A binder for this site has to cover exposed hydrophobic side chains on a set of strands while also accommodating the arginines and glutamates around them. The target is a TF-B3 domain-containing protein from Paniceae grasses, possibly just one domain of it, and the binder is a helical minibinder of 63 residues. All structures and binding changes here come from computational modelling, and none is measured.

Target sequence: MQVCRPVLVLRKPLVMSYLSRQQNYLGITRAEYDRCFRRPGLLTADEHGGVHGRGGLPLRALDRRGVQHRMVLAHLKKTYRLRAGWGRFLRNAGVRQDDGGHVGDVVEVWAFRSPAWGTKLGLVLLHYTKEEDAQMTMEMSSRRRRSPCRQPSRLCP

Starting binder: MKSPEEQAEEKLAKLTDPEAKELVERRLKFIRKDMAGDEEKKNSAISGLIGEIDEFAEAEAEE

In silico complex, binder last:
């Protein structure tokens, strides 16, 4: 039975290469792919094969407002890429490509399987600004501040 | 009759999986922020989210 509940897959800060209009993809290292997709069993064998096959693995992704974007998760050389709808996703999030002011913004990648989507792997991509990330970090620290311990906020992988 | 936002809060309260709860909480927060001042658009987005919450709840029940 494939698990339908959502899981946090990975969290990536935006860097200039992910903001490039020419490249137009989110980069995923082989180590991240192995740790976050392959080893946890998030992908079926057929899906993993699709990622490495011609054309990649098509996925549906929701942004933080619930708008759908078509994406492709694909292997290329030694890395993985979430591409196709990446540029549209950024535009809908108010992120201008080739604008270094967005360096350090965060994208969280969540995965789930929906019966409405034929039990295929789907994503939720949550973009938030550096300022929103800082505010969320403060809120998490406040919720844990039942003790006097000061701890640096660390976001999940 | 309950608003979409009230319905979503009730359904969120019934979820037990910590990751599902966190994702839904973040989605509601962002929808409220992004669509502040536009109640119709906010309610439409939350209605879509309710469908997702229902699927997460069904997944919990199957496990």
């Amino acid at each position: 039975m494939q698990v339908c509940r959502p899981v946090l897959v990975l969290r990536k800060p935006l860097v200039m290469s992910y903001l490039s209009r020419q490249q137009n993809y989110l980069g995923i290292t082989r180590a991240e792919y192995d740790r976050c997709f392959r080893r946890p069993g998030l992908l079926t064998a057929d899906e993993h094969g699709g990622v490495h096959g011609r054309g990649g693995l098509p996925l549906r992704a929701l942004d933080r407002r619930g708008v759908q974007h078509r994406m492709v998760l694909a292997h290329l050389k030694k890395t993985y890429r979430l591409r196709a709808g990446w540029g549209r996703f950024l535009r809908n999030a108010g992120v201008r490509q080739d604008d270094g002011g967005h360096v350090g913004d965060v994208v969280e990648v969540w995965a789930f399987r929906s019966p409405a989507w034929g039990t295929k792997l789907g994503l939720v991509l949550l973009h938030y600004t550096k300022e929103e990330d800082a505010q969320m970090t403060m809120e998490m620290s406040s919720r844990r501040r039942r003790s006097p311990c000061r701890q640096p906020s660390r976001l999940c992988p | 009759m309950k608003s979409p936002e009230e319905q979503a809060e009730e359904k969120l309260a019934k979820l037990t999986d910590p990751e599902a709860k966190e994702l839904v909480e973040r989605r509601l927060k962002f929808i409220r922020k992004d669509m502040a001042g536009d109640e119709e658009k906010k309610n439409s987005a939350i209605s879509g989210l309710i469908g997702e919450i229902d699927e997460f709840a069904e997944a919990e029940a199957e496990e």

The binder's helix 2 runs from the target's Pro6 and Trp110 to its Arg64 and Arg65, while helix 3 meets the target's Cys4, Phe112 and Pro115. Each design is compared with the baseline, meaning the best design so far. Replacements are always in the binder.

The first design, F30M in helix 2, is predicted to bind worse. Phe30 lies against the target's Arg64 and Tyr128, and methionine keeps both while also reaching Leu126. Since no partner is lost, the inference is that a flat, rigid ring fits here better than a flexible chain.

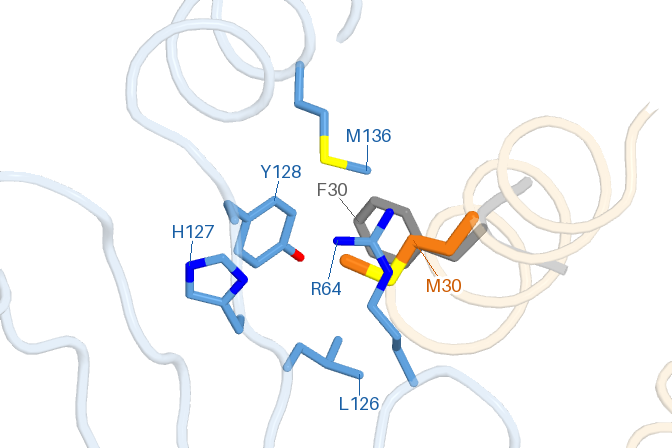
F30M near the target's Arg64, Leu126 and Tyr128, with the old side chain gray, the new one orange and target residues blue. The close-ups each come from a single predicted structure, whose polar contacts are dashed; the description keeps to bonds found in a majority of the models.

Combining E19Y, M35W and E62Y is predicted to weaken binding. Tyr19 still touches the target's Trp110 but lacks the glutamate's hydrogen bond to the Leu8 backbone. Trp35 meets the target's Arg65 just as methionine does, and Tyr62 only grazes its Gln2, so the added rings find little new surface.

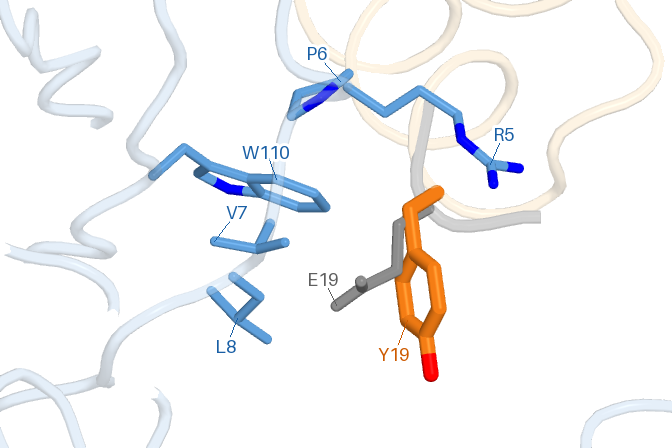
E19Y beside the target's Val7, Leu8 and Trp110.

With F56L in helix 3, the binder is predicted to bind far worse. Phe56 spans the target's Pro6 and Phe112, whereas leucine reaches only Pro6. Helix 2 also loses its hydrogen bonds to the target's Leu8 and Arg64 backbone, suggesting that the ring helps seat the whole binder.

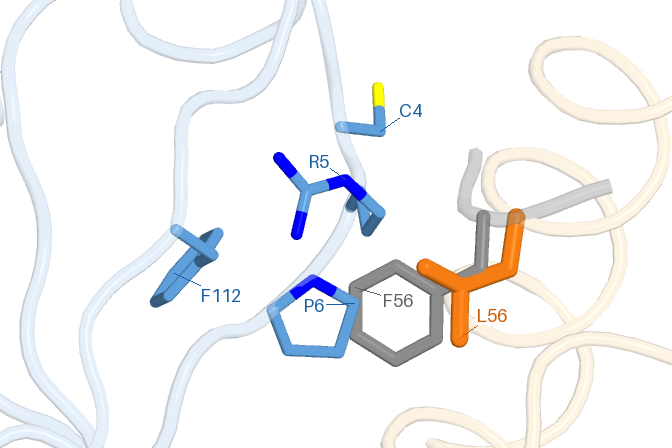
F56L with the target's Pro6 and Phe112.

D34W, E52V and F56Y together are predicted to weaken binding sharply. The model cannot place this design reliably, so its new contacts are unknown. It gives up Asp34's salt bridges to the target's Arg64 and Arg65 and adds a hydroxyl to a hydrophobic contact at position 56, either of which could be costly.

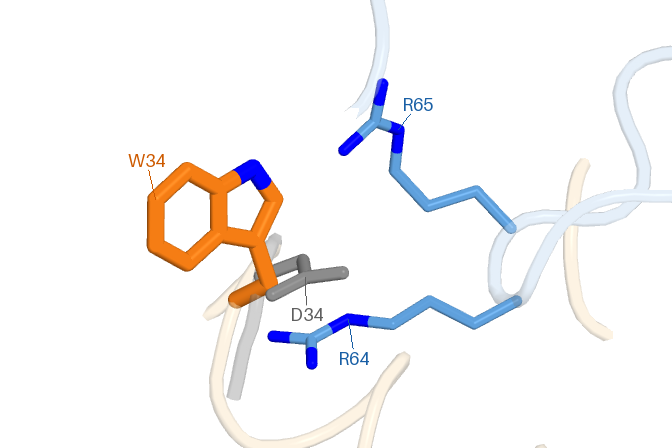
D34W, overlaid on the earlier design's pose, near the target's Arg64 and Arg65.

The next design pairs D17N with F30I and is predicted to bind much worse. In the loop before helix 2, neutral Asn17 stays against the target's Arg5 but cannot keep the salt bridge. Ile30 retains the target's Arg64 and loses Tyr128, while the binder's Arg27 lets go of Arg64.

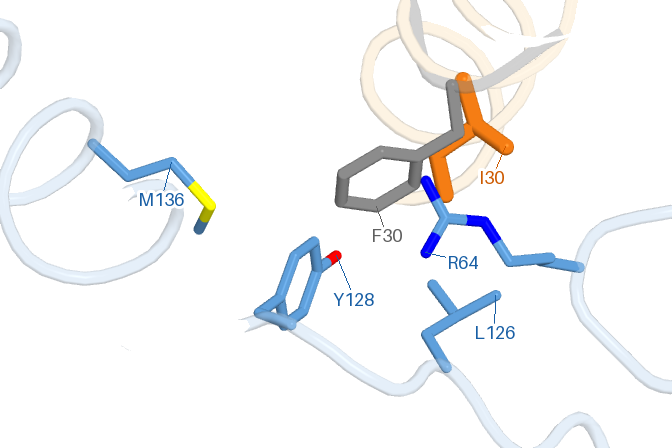
F30I near the target's Arg64 and Tyr128.

For I31Y with M35F, much weaker binding is predicted. Both rings lie against the target's Arg65, which Ile31 only brushes. However, the binder shifts, separating its Glu19 from the target's Trp110 and its Arg27 from Arg64. Perhaps this end of helix 2 cannot take so much bulk without moving.

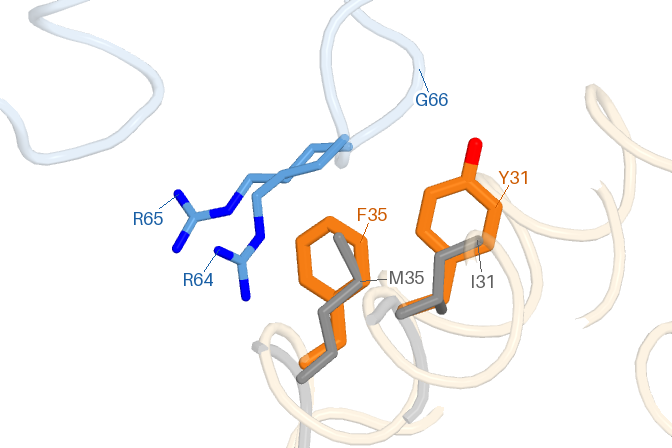
I31Y and M35F beside the target's Arg64 and Arg65.

R27M, in the middle of helix 2, is predicted to strengthen binding and becomes the baseline. Arg27 hydrogen-bonds to the backbone of the target's Arg64, but that puts positive side chains close together. Methionine instead contacts the target's Val124, and the binder's Ile31 settles against Arg65. Less positive charge and more hydrophobic contact plausibly outweigh losing that bond and another from the binder's Glu55 to the target's Ser114.

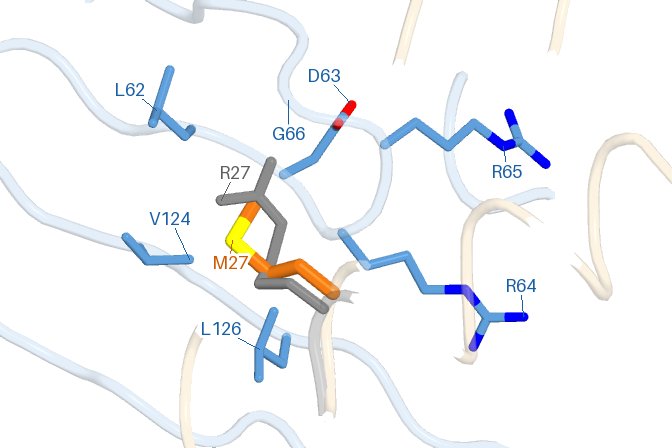
R27M among the target's Arg64, Arg65 and Val124.

Adding A20L, R26Q and F56R gives a design predicted to bind far worse, with no dependable pose. Leucine may crowd the target's Pro6, which Ala20 touches, and glutamine cannot reproduce Arg26's salt bridge to the target's Glu108. Arg56 puts a charge where a ring meets hydrophobic surface. These effects cannot be separated.

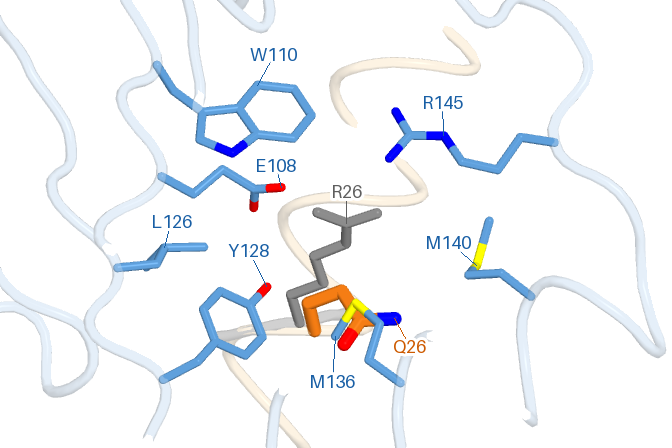
R26Q, overlaid on the earlier design's pose, near the target's Glu108, Leu126 and Tyr128.

P18D plus M35R is predicted to weaken binding greatly, and the binder's placement is uncertain. Pro18 has no steady target contact, though it may help shape the start of helix 2. Met35 rests on the target's Arg65, so repulsion from a new arginine is a reasonable suspicion.

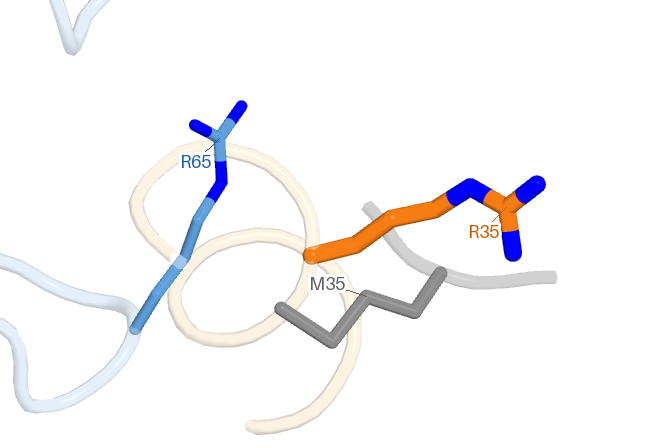
M35R, overlaid on the earlier design's pose, beside the target's Arg65.

A design carrying E19D, F30Y and D34M is predicted to bind much worse. No trustworthy pose emerges. It shortens the binder side chain that reaches the target's Leu8 backbone, adds a hydroxyl to the ring beside Tyr128, and removes the acid that pairs with Arg64 and Arg65.

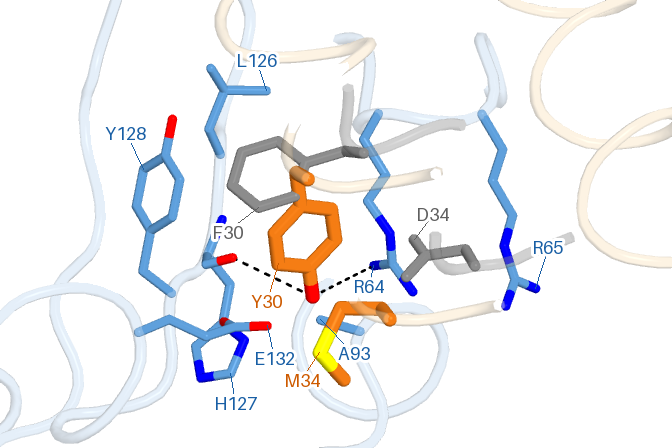
F30Y and D34M near the target's Arg64, Arg65 and Tyr128.

Making E19Y, A20E and E22D early in helix 2 is predicted to weaken binding severely. The model finds no convincing arrangement. The original residues cover the target's Pro6, Val7 and Trp110, and a charged glutamate in Ala20's place against Pro6 may be especially hard to accommodate.

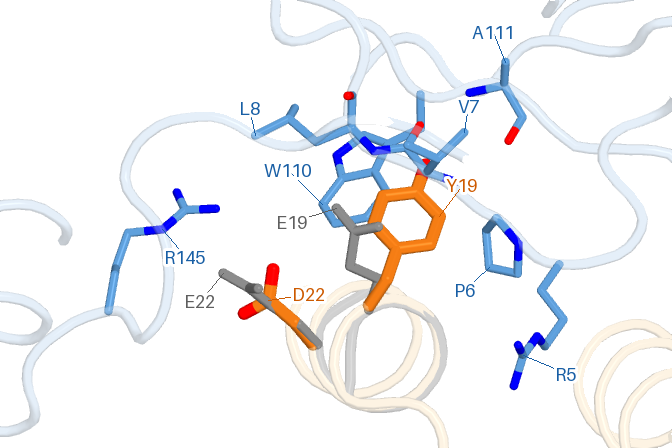
E19Y and E22D, overlaid on the earlier design's pose, near the target's Pro6 and Trp110.

With E19D, E22K and E62A, the design is predicted to bind better, and all three carry into the baseline. Asp19 and Lys22 both touch the target's Trp110, although position 19 loses Val7 and the Leu8 hydrogen bond. The binder's position 62 has no steady contact before or after. Lysine can interact favorably with an aromatic ring, but the contacts do not really explain the gain.

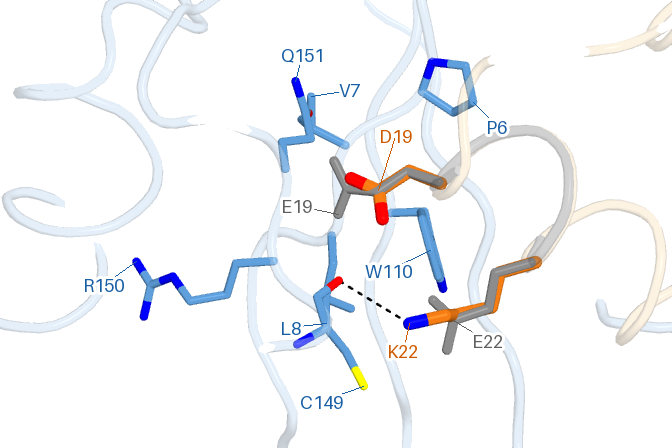
E19D and E22K beside the target's Val7, Leu8 and Trp110.

K29E combined with F30M is predicted to bind far worse. Reversing the charge at position 29 removes the salt bridge to the target's Glu139, while Met30 again meets Arg64, Leu126 and Tyr128. The drop exceeds that of F30M alone, hinting that Lys29 matters, although the baseline has changed in between.

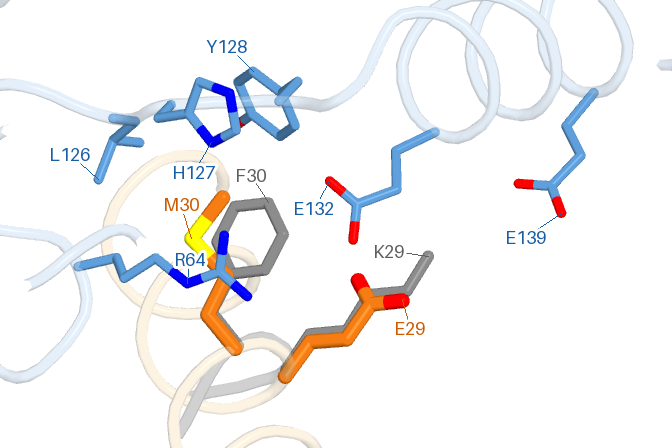
F30M and K29E near the target's Arg64, Tyr128 and Glu139.

A large weakening of binding is predicted for K22V with F30Q. Val22 keeps contact with the target's Trp110. Gln30 stays by the target's Arg64 and hydrogen-bonds to the His127 backbone, but leaves Tyr128. The polar bond may be a poor substitute for aromatic contact, though the valine could also contribute.

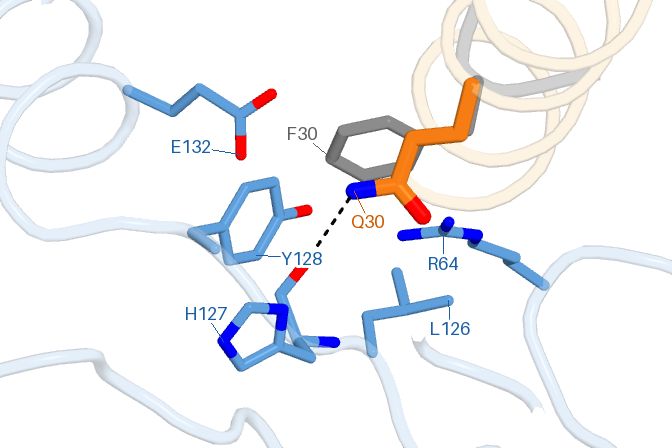
F30Q beside the target's Arg64, His127 and Tyr128.

M35L and E52M together are predicted to strengthen binding, and both enter the baseline. Leu35 keeps the contact with the target's Arg65. In helix 3, Met52 touches the target's Phe112 as well as Leu62, and the binder's Glu55 regains Ser114 and Pro115. An uncharged side chain makes sense on this hydrophobic patch, but neither replacement is tested alone.

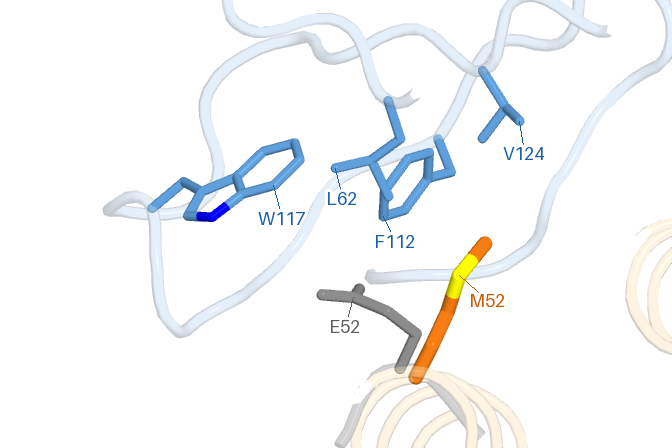
E52M with the target's Leu62 and Phe112.

D19Q, R26S and I31M leave predicted binding about the same, so the baseline stands. Gln19 recovers the target's Val7 and the Leu8 hydrogen bond. Ser26 gives up the salt bridge to the target's Glu108 but also removes a positive charge near Arg11. Met31 keeps the target's Arg65, while Leu35 loses it. Gains and losses may cancel.

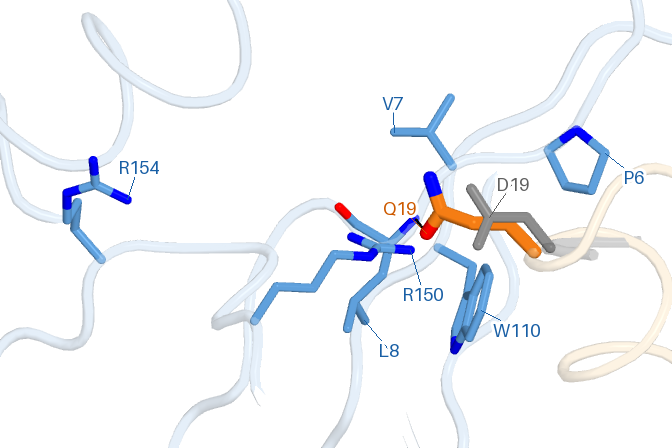
D19Q near the target's Val7, Leu8 and Trp110.

L35E is predicted to bind about as well as the baseline and is not kept. Glutamate exchanges leucine's nonpolar contact with the target's Arg65 for a salt bridge, while the binder's Met52 slips off Phe112. An exposed salt bridge competes with water, which may limit its value.

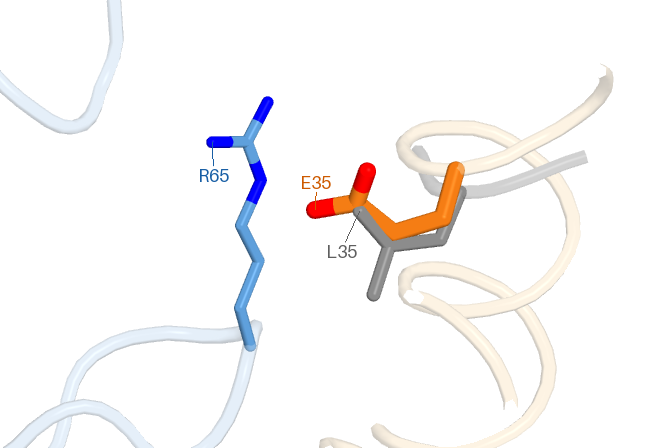
L35E beside the target's Arg65.

Replacing two aspartates, through D19S and D34L, is predicted to weaken binding substantially. Ser19 hardly reaches the target's Trp110. Leu34 touches the target's Arg64 and Arg65 but cannot balance their charge, and Leu35 loses Arg65. The missing salt bridges are a likely cause, though not an isolated one.

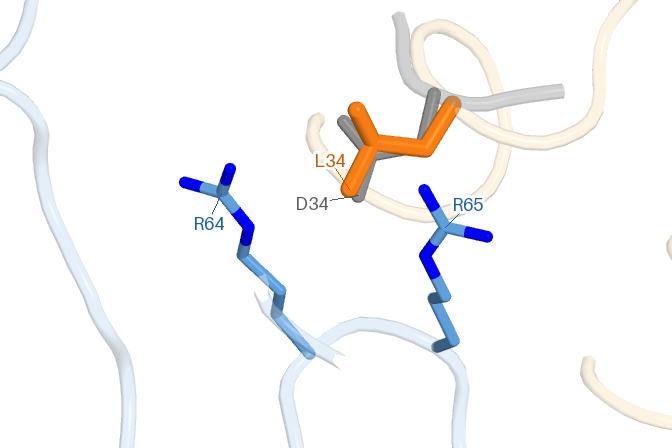
D34L with the target's Arg64 and Arg65.

The best design overall carries E19D, E22K, R27M, M35L, E52M and E62A. It is predicted to bind far better than the starting binder, with a confidently modelled interface.

Final binder: MKSPEEQAEEKLAKLTDPDAKKLVERMLKFIRKDLAGDEEKKNSAISGLIGMIDEFAEAEAAE

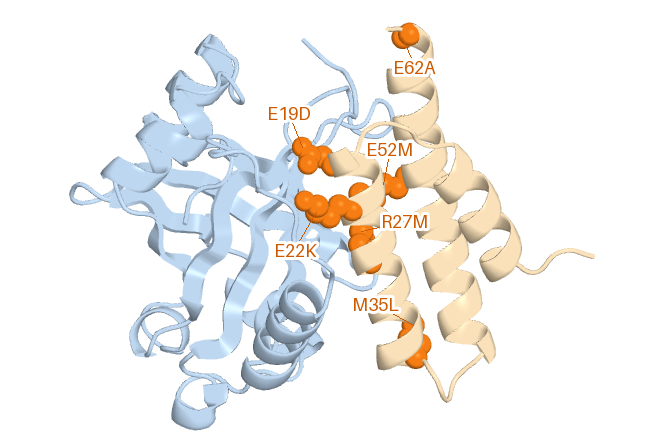
The final complex, with the target pale blue, the binder pale orange and side chains that differ from the start as orange spheres.

For this target, the predictions favor a hydrophobic center with matched charges around it. The clearest evidence supports phenylalanine at binder position 56, over the target's Pro6 and Phe112, phenylalanine at 30, against Arg64 and Tyr128, and methionine at 27, on Val124. The binder's small Ala20, Leu23 and Met52 extend this nonpolar surface, although their individual contributions are untested.

At the edges, evidence from combined replacements favors keeping the binder's Asp34 at the target's Arg64 and Arg65, Lys29 at Glu139, and Asp17 at Arg5. Binder positions 19 and 26 appear more flexible, and 35 accepts methionine, leucine or glutamate. The predictions disfavor giving up either phenylalanine, removing the acid at 34, or bringing positive charge or bulky rings up against the target's Arg64 and Arg65 loop.